The binder covered a largely hydrophobic surface of the centromere protein J C-terminal domain-containing protein from Pseudomonas, made up of a helix, several strands and neighbouring loops. All structures and binding outcomes came from prediction rather than measurement.

Target sequence: MPWPTINFSIDPIALATLVINLGGVLNKDGSTSLPDGSLIDANQTSLKGPDGVIHHQDGRVEFPDGRIVWSDNTTEYPDGRVVWEDGTVRFPDGSKRYPDGLAFDANNKLISE

Starting design, an 84-residue minibinder: QPPLSAFERYFVRRMKKIAKASVRLNQRILKQNGVNVDVKLPFKEDDDDSDEDLSVEVVVEALSIAVDLQKYASEVVEAFRKAQ

Computed backbone of the complex, before any changes:
């Protein structure tokens, strides 16, 4: 059971009606535009804010510059780098650099400090 | 009741801002037409993006208040326009 379904305790039809009455628009593709410029996707699994930041049901956050920040604070960059909260970096070629300065190639062989 | 997920907290925060903005707009419209309405929202407005007392139920109540005020403001504006 890794991920439970989001369970709103309030009637979702009532919520949708209230949002529509305040100027929300249900789009042809099934997404919903909110009056502040936010967008609820058609599957209701994400909310894109007016600043372009997308918050996902699984806890990840997508930024307009292409970064993805996961719930454990791991950051994926558009250039292919992955940076962990402790400062460990994995580069697009599969090599890694740890916070203490140790570096390993894509085959996990030490290359330099 | 279980705590809200990070997604639910963000969603509720967006809905809070929508309700607050709608209420403020329609209060201004009513005041411009000689009608003063004191609207009490079910959350503290002067906190930044605090999660204190935010729930889906509170936000639905706030949205309902905003809808009712919008309908009333629309009726007041229409009544004055027809009196021309």
């Amino acid at each position: 059971m890794p991920w439970p379904t989001i369970n709103f305790s309030i009637d979702p039809i009532a919520l949708a009606t209230l949002v529509i009455n305040l100027g929300g628009v249900l789009n042809k593709d099934g997404s919903t535009s909110l009056p502040d410029g936010s967008l609820i996707d058609a599957n209701q699994t994400s909310l894109k804010g007016p600043d372009g930041v997308i918050h996902h049901q699984d806890g990840r956050v997508e930024f307009p510059d292409g970064r993805i920040v996961w719930s454990d604070n791991t950051t994926e960059y558009p250039d292919g780098r992955v940076v962990w909260e402790d400062g460990t970096v994995r580069f697009p070629d599969g090599s890694k650099r740890y916070p203490d300065g140790l570096a390993f190639d894509a085959n996990n062989k030490l290359i330099s400090e | 009741q279980p705590p809200l997920s990070a997604f639910e907290r963000y969603f509720v925060r967006r809905m809070k801002k929508i309700a607050k903005a709608s209420v403020r707009l329609n209060q201004r419209i009513l005041k411009q037409n000689g009608v003063n309405v004191d609207v009490k929202l079910p959350f503290k407005e002067d906190d930044d993006d605090s999660d204190e007392d935010l729930s889906v139920e509170v936000v639905v109540e706030a949205l309902s208040i905003a809808v009712d005020l919008q309908k009333y403001a629309s009726e007041v504006v229409e009544a004055f326009r027809k009196a021309q």

Two binder helices met this surface. Helix 1 lay against the target's strands and loops, while helix 2 touched its helix and the loop preceding it. Each step was made on, and compared with, the best design so far, termed the baseline. Residues belong to the binder unless assigned to the target.

In step 1, Glu8Tyr was predicted to be a large loss for binding. Glu8, on helix 1, had rested against target Phe8, but the variant could not be placed on the target with confidence. An aromatic ring might have seemed a suitable neighbour for a phenylalanine, so the old contact did not explain the result.

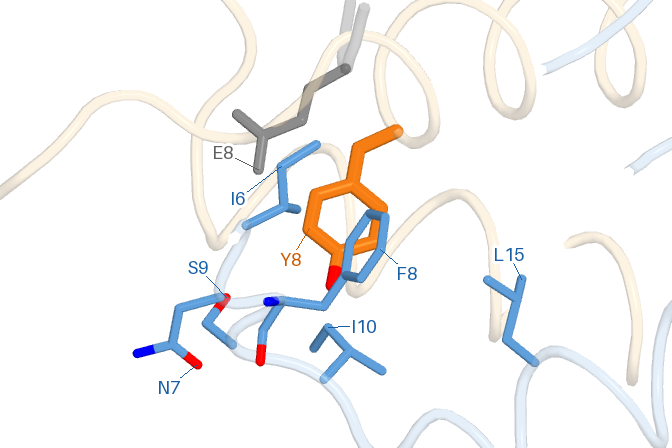
Glu8Tyr laid onto the baseline pose, with the old side chain in gray, the new one in orange and target residues, including Ile6, Phe8 and Ile10, in blue. Throughout, dashed lines are the polar contacts of just the one model drawn; the description keeps to bonds found in a majority of the models.

Step 2 produced mutant Phe7Arg/Phe11Tyr/Ser22Val/Val60Ala; its predicted target binding was greatly diminished. Phe7 and Phe11 had both contacted target Leu47, Ser22 had grazed target Leu22, and Val60 had touched target Ile10. No reliable complex emerged. Adding a charge and a hydroxyl group to the aromatic cluster may have been costly, although this step could not apportion the loss.

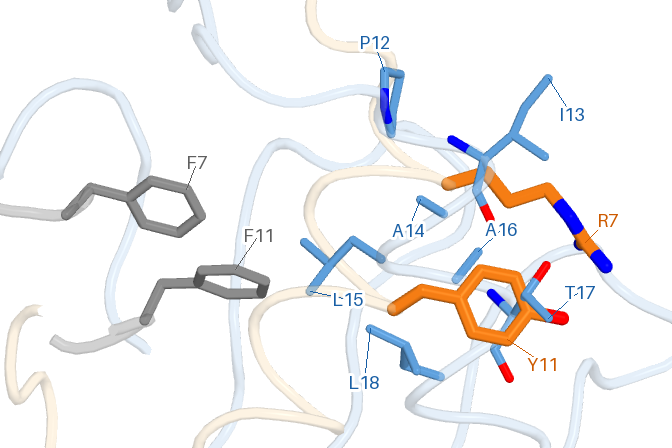
Phe7Arg and Phe11Tyr laid onto the baseline pose, with target Pro12 through Leu18.

The prediction for Phe7Ile, in step 3, placed it below the baseline. The ring of Phe7 had spanned target Ile6, Thr45 to Leu47 and His55 to Gln57. The variant's placement was uncertain, but since isoleucine is also hydrophobic, the site probably depended on the size and flat shape of the ring.

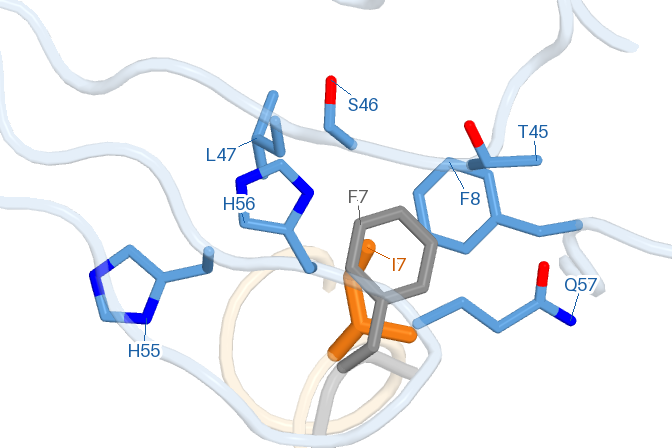
Phe7Ile with target Phe8, Thr45 to Leu47 and His55 to Gln57.

In step 4, our model suggested that Glu8Ile severely hindered recognition of the target. No dependable arrangement showed whether the contact with target Phe8 survived. With both an aromatic and an aliphatic replacement disfavored, the glutamate may have contributed through its charge or its greater tendency to form a helix.

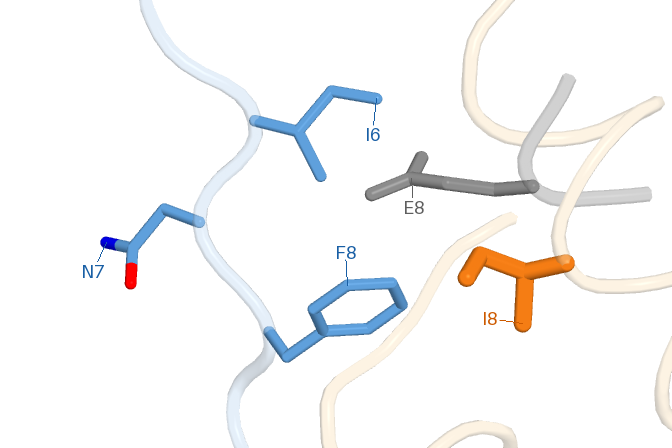
Glu8Ile laid onto the baseline pose, with target Ile6, Asn7 and Phe8.

Carrying Leu63Tyr in step 5, the binder was expected to interact with the target more weakly than the baseline did. Leu63, on helix 2, had leaned on Leu18 of the target helix. The new contacts were unresolved, but a larger ring with a polar tip plausibly fitted less well between the helices.

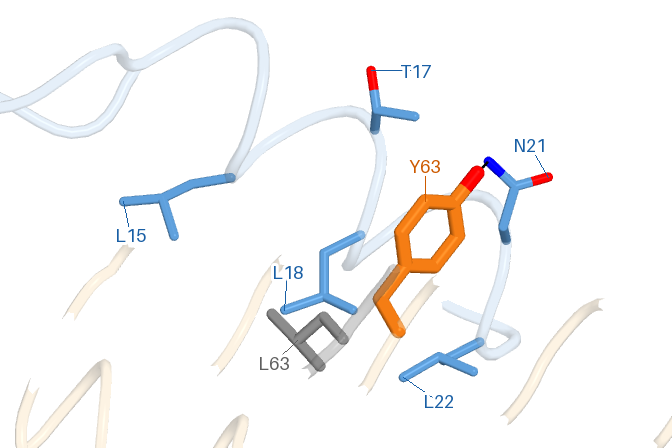
Leu63Tyr with target Leu15, Thr17, Leu18, Asn21 and Leu22.

In step 6, Phe7Trp/Tyr10Val/Glu57Asp/Ala66Glu was a large computed loss for binding. Phe7 and Tyr10 had shared target Leu47 and His55, Glu57 had hydrogen-bonded to target Ser9, and Ala66 had touched target Leu22. The changes reshaped the aromatic pair, shortened a hydrogen-bonding side chain and put a charge by a leucine. Any could have contributed, and the variant had no clear binding mode.

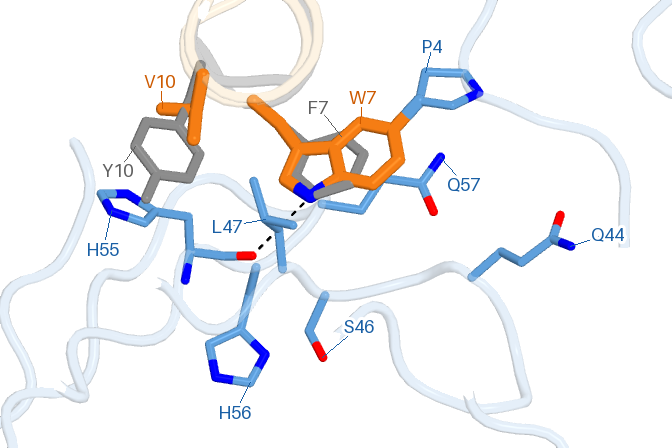
Phe7Trp and Tyr10Val with target Gln44, Ser46, Leu47 and His55 to Gln57.

Step 7 gave mutant Tyr10Thr/Arg14Lys/Leu63Tyr/Ser64Val; modelled binding was sharply diminished. Arg14 had formed a salt bridge with target Asp36, Tyr10 had covered target Leu47 and His55, and Ser64 had only brushed target Leu18. The complex was poorly defined. The drop exceeded that of Leu63Tyr alone, suggesting a further cost among the other changes.

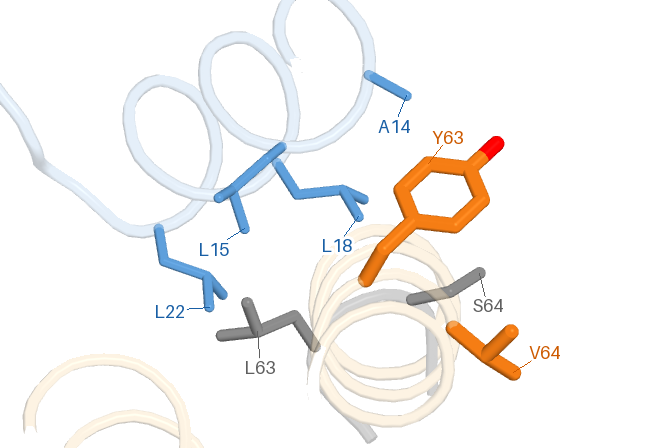
Leu63Tyr and Ser64Val laid onto the baseline pose, with target Ala14, Leu15, Leu18 and Leu22.

The calculation for Tyr10Thr/Ile18Asn/Val56Phe/Val67Ile, in step 8, put it far below the baseline. Ile18 had sat against target Leu22 and Leu34 to Asp36, while the two valines had met the target's N-terminal loop and its helix. Asparagine seemed ill suited to the mostly nonpolar neighbours of Ile18, but the changes were not separated and no trustworthy structure resulted.

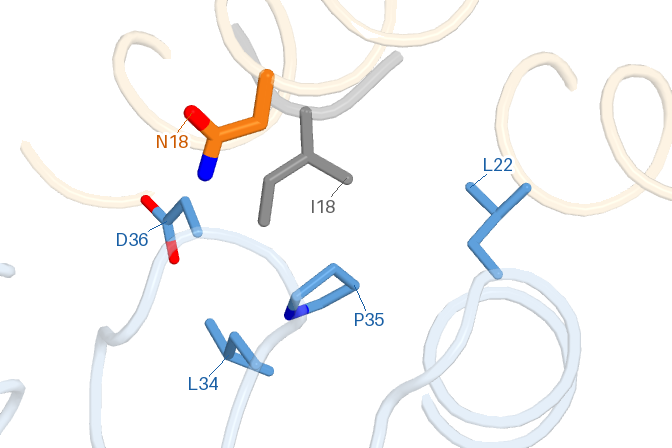
Ile18Asn laid onto the baseline pose, with target Leu22, Leu34, Pro35 and Asp36.

In step 9, the model indicated that Phe7Arg strongly hindered recognition of the target. The broad ring contact around target Leu47 and His55 gave way to no well-defined arrangement. A flexible, charged side chain apparently suited this site even less than isoleucine, and could by itself have produced a loss like that of step 2.

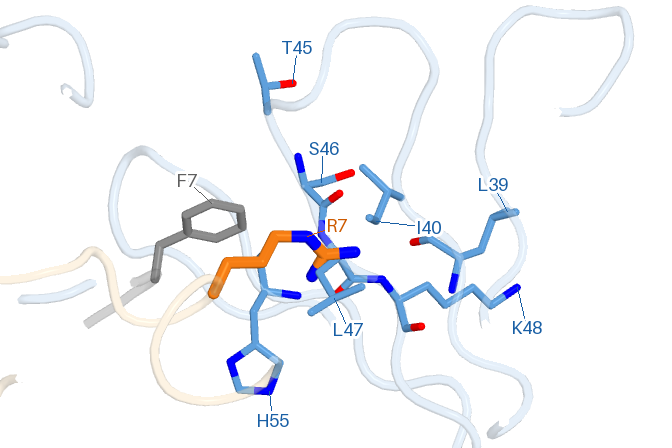
Phe7Arg laid onto the baseline pose, with target Ile40, Thr45 to Lys48 and His55.

With Phe11Asn/Arg14Met/Ala66Arg/Val67Thr in step 10, the binder formed a predicted interaction far weaker than that of the baseline. Phe11 had nestled among target Phe8, Leu15, Ile40 and Leu47, and Ala66 and Val67 had met target Leu22. The new geometry was uncertain. These nonpolar side chains all became polar or charged, and methionine could not keep the salt bridge to target Asp36, so several causes were plausible.

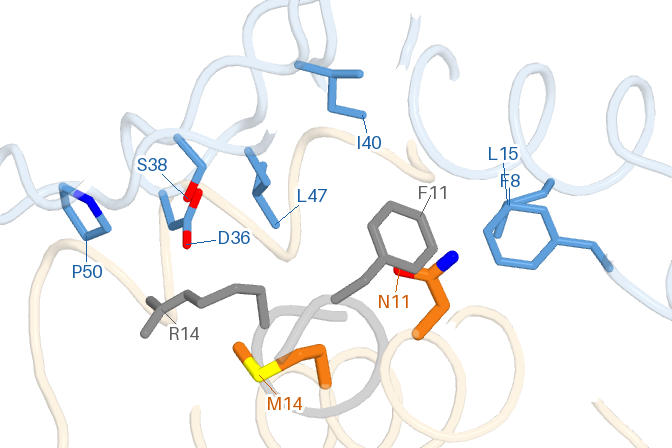
Phe11Asn and Arg14Met laid onto the baseline pose, with target Phe8, Leu15, Asp36, Ile40 and Leu47.

In step 11, Phe7Ala/Tyr10Asn/Ser22Phe/Gln70Ser was modelled as a heavy loss for binding. It removed both rings from target Leu47 and His55, added bulk near target Leu22 and shortened Gln70, which had hydrogen-bonded to the backbone of target Asn21. No convincing complex was obtained. The result agreed with the sensitivity of position 7 without isolating it, and the starting design remained the baseline.

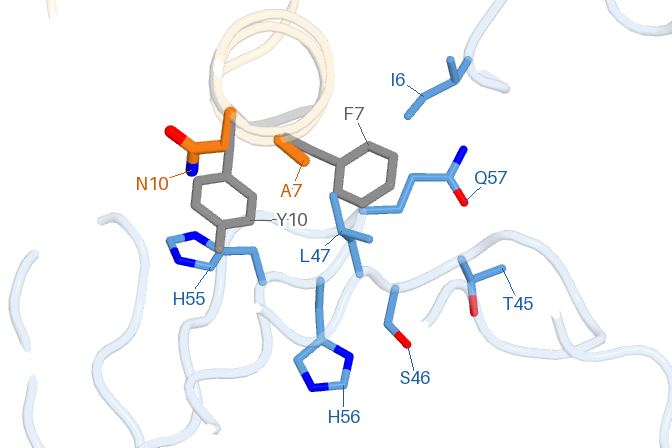
Phe7Ala and Tyr10Asn laid onto the baseline pose, with target Ile6, Thr45 to Leu47 and His55 to Gln57.

Step 12 produced mutant Val60Asn; its predicted target binding was greatly enhanced. On helix 2, Val60 had simply rested on target Ile10, whereas Asn60 hydrogen-bonded to target Asp11 and the backbone of target Ala14, and lay against target Ile13 and Ala14. The binder also shifted: Phe7 and Phe11 reached target Ile10, Phe11 exchanged target Phe8 for target Ala14, and Val56 left target Phe8 and Ile10. The amide probably helped by pairing with polar groups where the target's loop entered its helix, which valine could not do. This variant became the baseline.

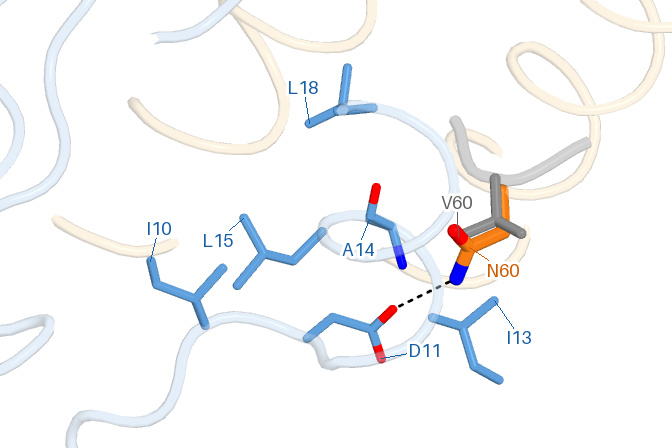
Val60Asn with target Ile10, Asp11, Ile13 and Ala14.

The prediction for Val12Leu, in step 13, placed it about level with the new baseline. Neither side chain made a persistent contact with the target, which may explain the tolerance. Elsewhere, Phe11 lost target Ala14, Val56 lost target Asp11, and Asn60 lost its bond to the backbone of target Ala14, all without evident cost. The baseline was kept.

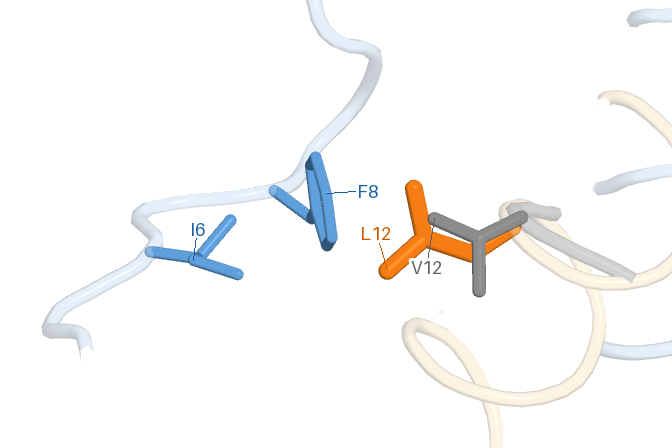
Val12Leu with target Ile6 and Phe8.

In step 14, our model suggested that Arg14Lys hindered recognition of the target. Arg14 had paired with target Asp36 and rested on target Pro50. Lys14 kept the salt bridge, hydrogen-bonded to target Ser38 and touched target Leu47, but no longer reached the proline. That lost contact may have mattered, though the exchange as a whole did not clearly explain the decline.

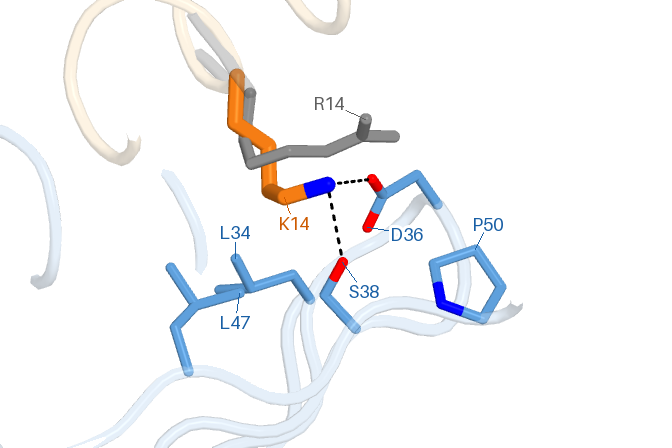
Arg14Lys with target Asp36, Ser38, Leu47 and Pro50.

Carrying Leu63Lys in step 15, the binder was expected to interact far more weakly than the baseline did. Leu63 had by then been lying against target Ala14, and the lysine variant could not be positioned reliably. Together with Leu63Tyr, this suggested that the facing side of the target helix favored a moderately sized nonpolar partner over a longer one with a polar or charged end.

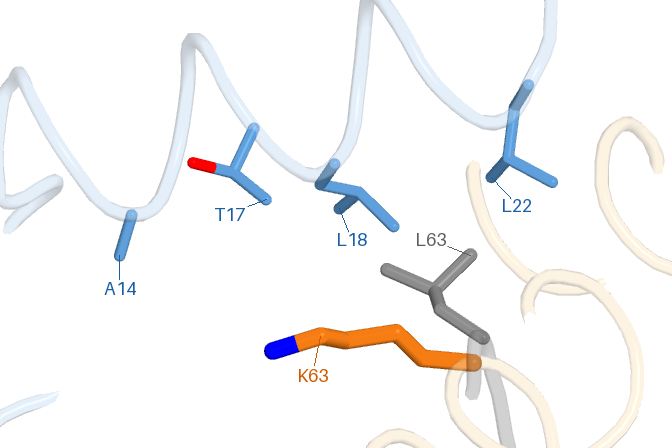
Leu63Lys with target Ala14, Thr17, Leu18 and Leu22.

In step 16, Tyr10Ile was a large predicted loss for binding. Tyr10 had lain over target Leu47 and His55, while the contacts of Ile10 could not be established. A short, branched side chain presumably lacked the reach and flat face needed to cover those strand residues. Every earlier combination that removed this tyrosine had also fared poorly.

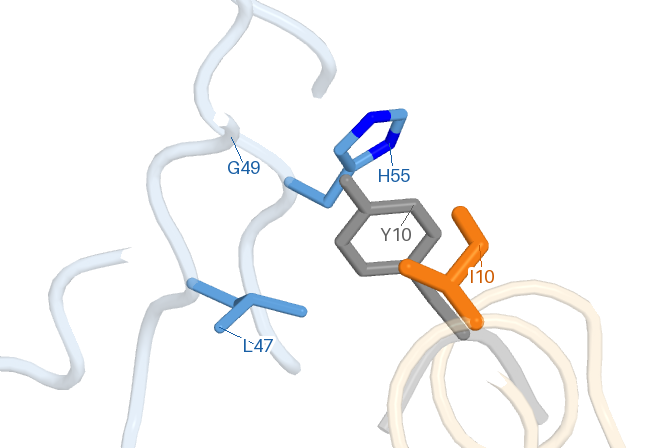
Tyr10Ile with target Leu47, Gly49 and His55.

Step 17 gave mutant Arg14Ile/Met15Ile/Asn60Val/Val67Ala; computed binding was much diminished. The new side chains could supply neither the salt bridge to target Asp36 nor the hydrogen bonds to target Asp11 and Ala14. Met15 had also touched target Leu18, and Val67 had met target Asn21 and Leu22. The variant's orientation was unclear. Reversing step 12 probably contributed, but its share was not isolated.

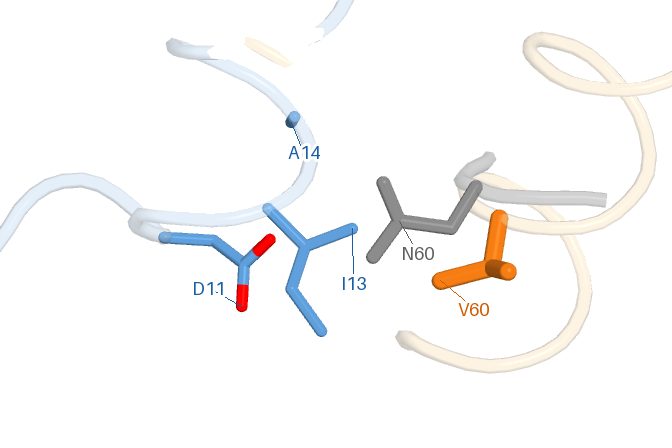
Asn60Val laid onto the baseline pose, with target Asp11, Ile13 and Ala14.

The calculation for Val12Leu/Arg14Lys/Ile18Phe/Ala21Glu, in step 18, put it above the baseline. Ile18 had contacted target Leu18, Leu34, Pro35 and Asp36; Phe18 gave up the aspartate and added target Leu15, Val19 and Leu22. The binder shifted again, bringing Leu12 onto target Phe8 and Ile10, Glu8 onto target Phe8, and Phe11 onto target Phe8 and Ile40. In exchange, Phe7 left target Ile10 and Leu47, and Phe11 left target Ala14. Lys14 engaged target Asp36, Ser38 and Leu47, while position 21 had no lasting contact before or after.

A fuller fit of the ring between the target's helix and strand was a plausible explanation, especially as Val12Leu alone had been neutral and Arg14Lys alone unfavorable. Ile18Phe was never tested singly, however, so the gain belonged to the combination. All four changes were carried forward.

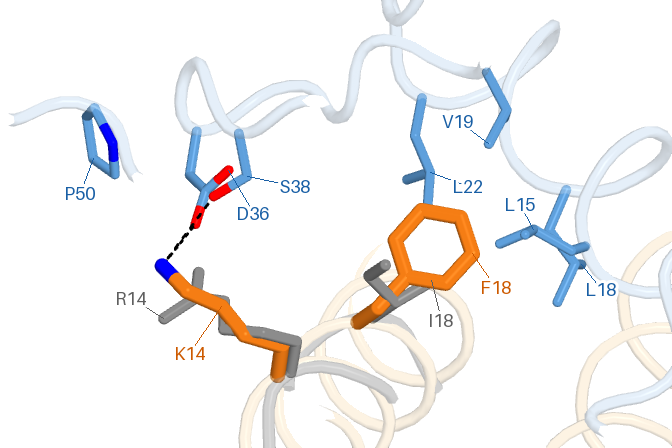
Ile18Phe and Arg14Lys, with the old binder laid onto the new pose beside target Leu15, Leu18, Val19, Leu22, Asp36 and Ser38.

The best design overall thus carried Val12Leu/Arg14Lys/Ile18Phe/Ala21Glu/Val60Asn. Its predicted binding ranked far above that of the starting design, and its interface was modelled with confidence.

Final sequence: QPPLSAFERYFLRKMKKFAKESVRLNQRILKQNGVNVDVKLPFKEDDDDSDEDLSVEVVNEALSIAVDLQKYASEVVEAFRKAQ

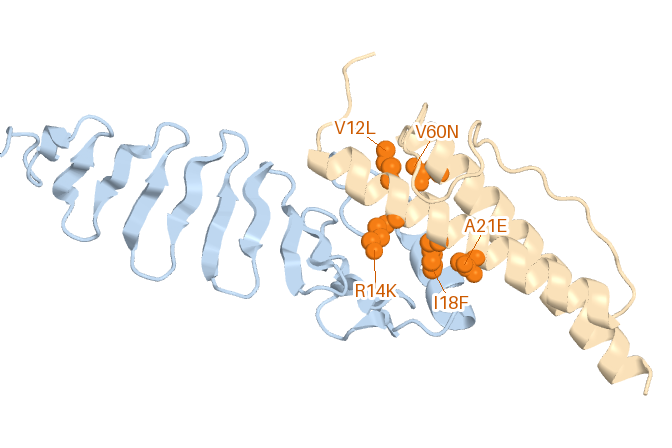
The whole final complex, with the target in pale blue, the binder in pale orange and the side chains that differ from the start as orange spheres.

Against this target, the predictions favored an aromatic face on helix 1. Phe7 and Tyr10 covered the region around target His55, Phe11 lay among target Phe8, Ile10, Ile40 and Leu47, and Phe18 reached from the target helix to target Leu34, with Leu12 and Met15 extending the nonpolar surface. Single changes supported the rings at positions 7 and 10, whereas the case for 11 and 18 rested on contacts and combined changes. Position 14 offered a positive charge to target Asp36, and arginine was preferred in the direct comparison even though the best design carried lysine.

On helix 2, the predictions most clearly favored asparagine at position 60, hydrogen-bonding around target Asp11. The best design also kept Leu63, the small nonpolar Ala66 and Val67 against the target helix, and Gln70 bonded to target Thr17 and Asn21. The predictions argued against isoleucine at positions 7 or 10, arginine at 7, tyrosine or lysine at 63, and hydrophobic replacements for Glu8. Even on this nonpolar surface, they favored matching shape and well-placed polar groups over hydrophobicity alone.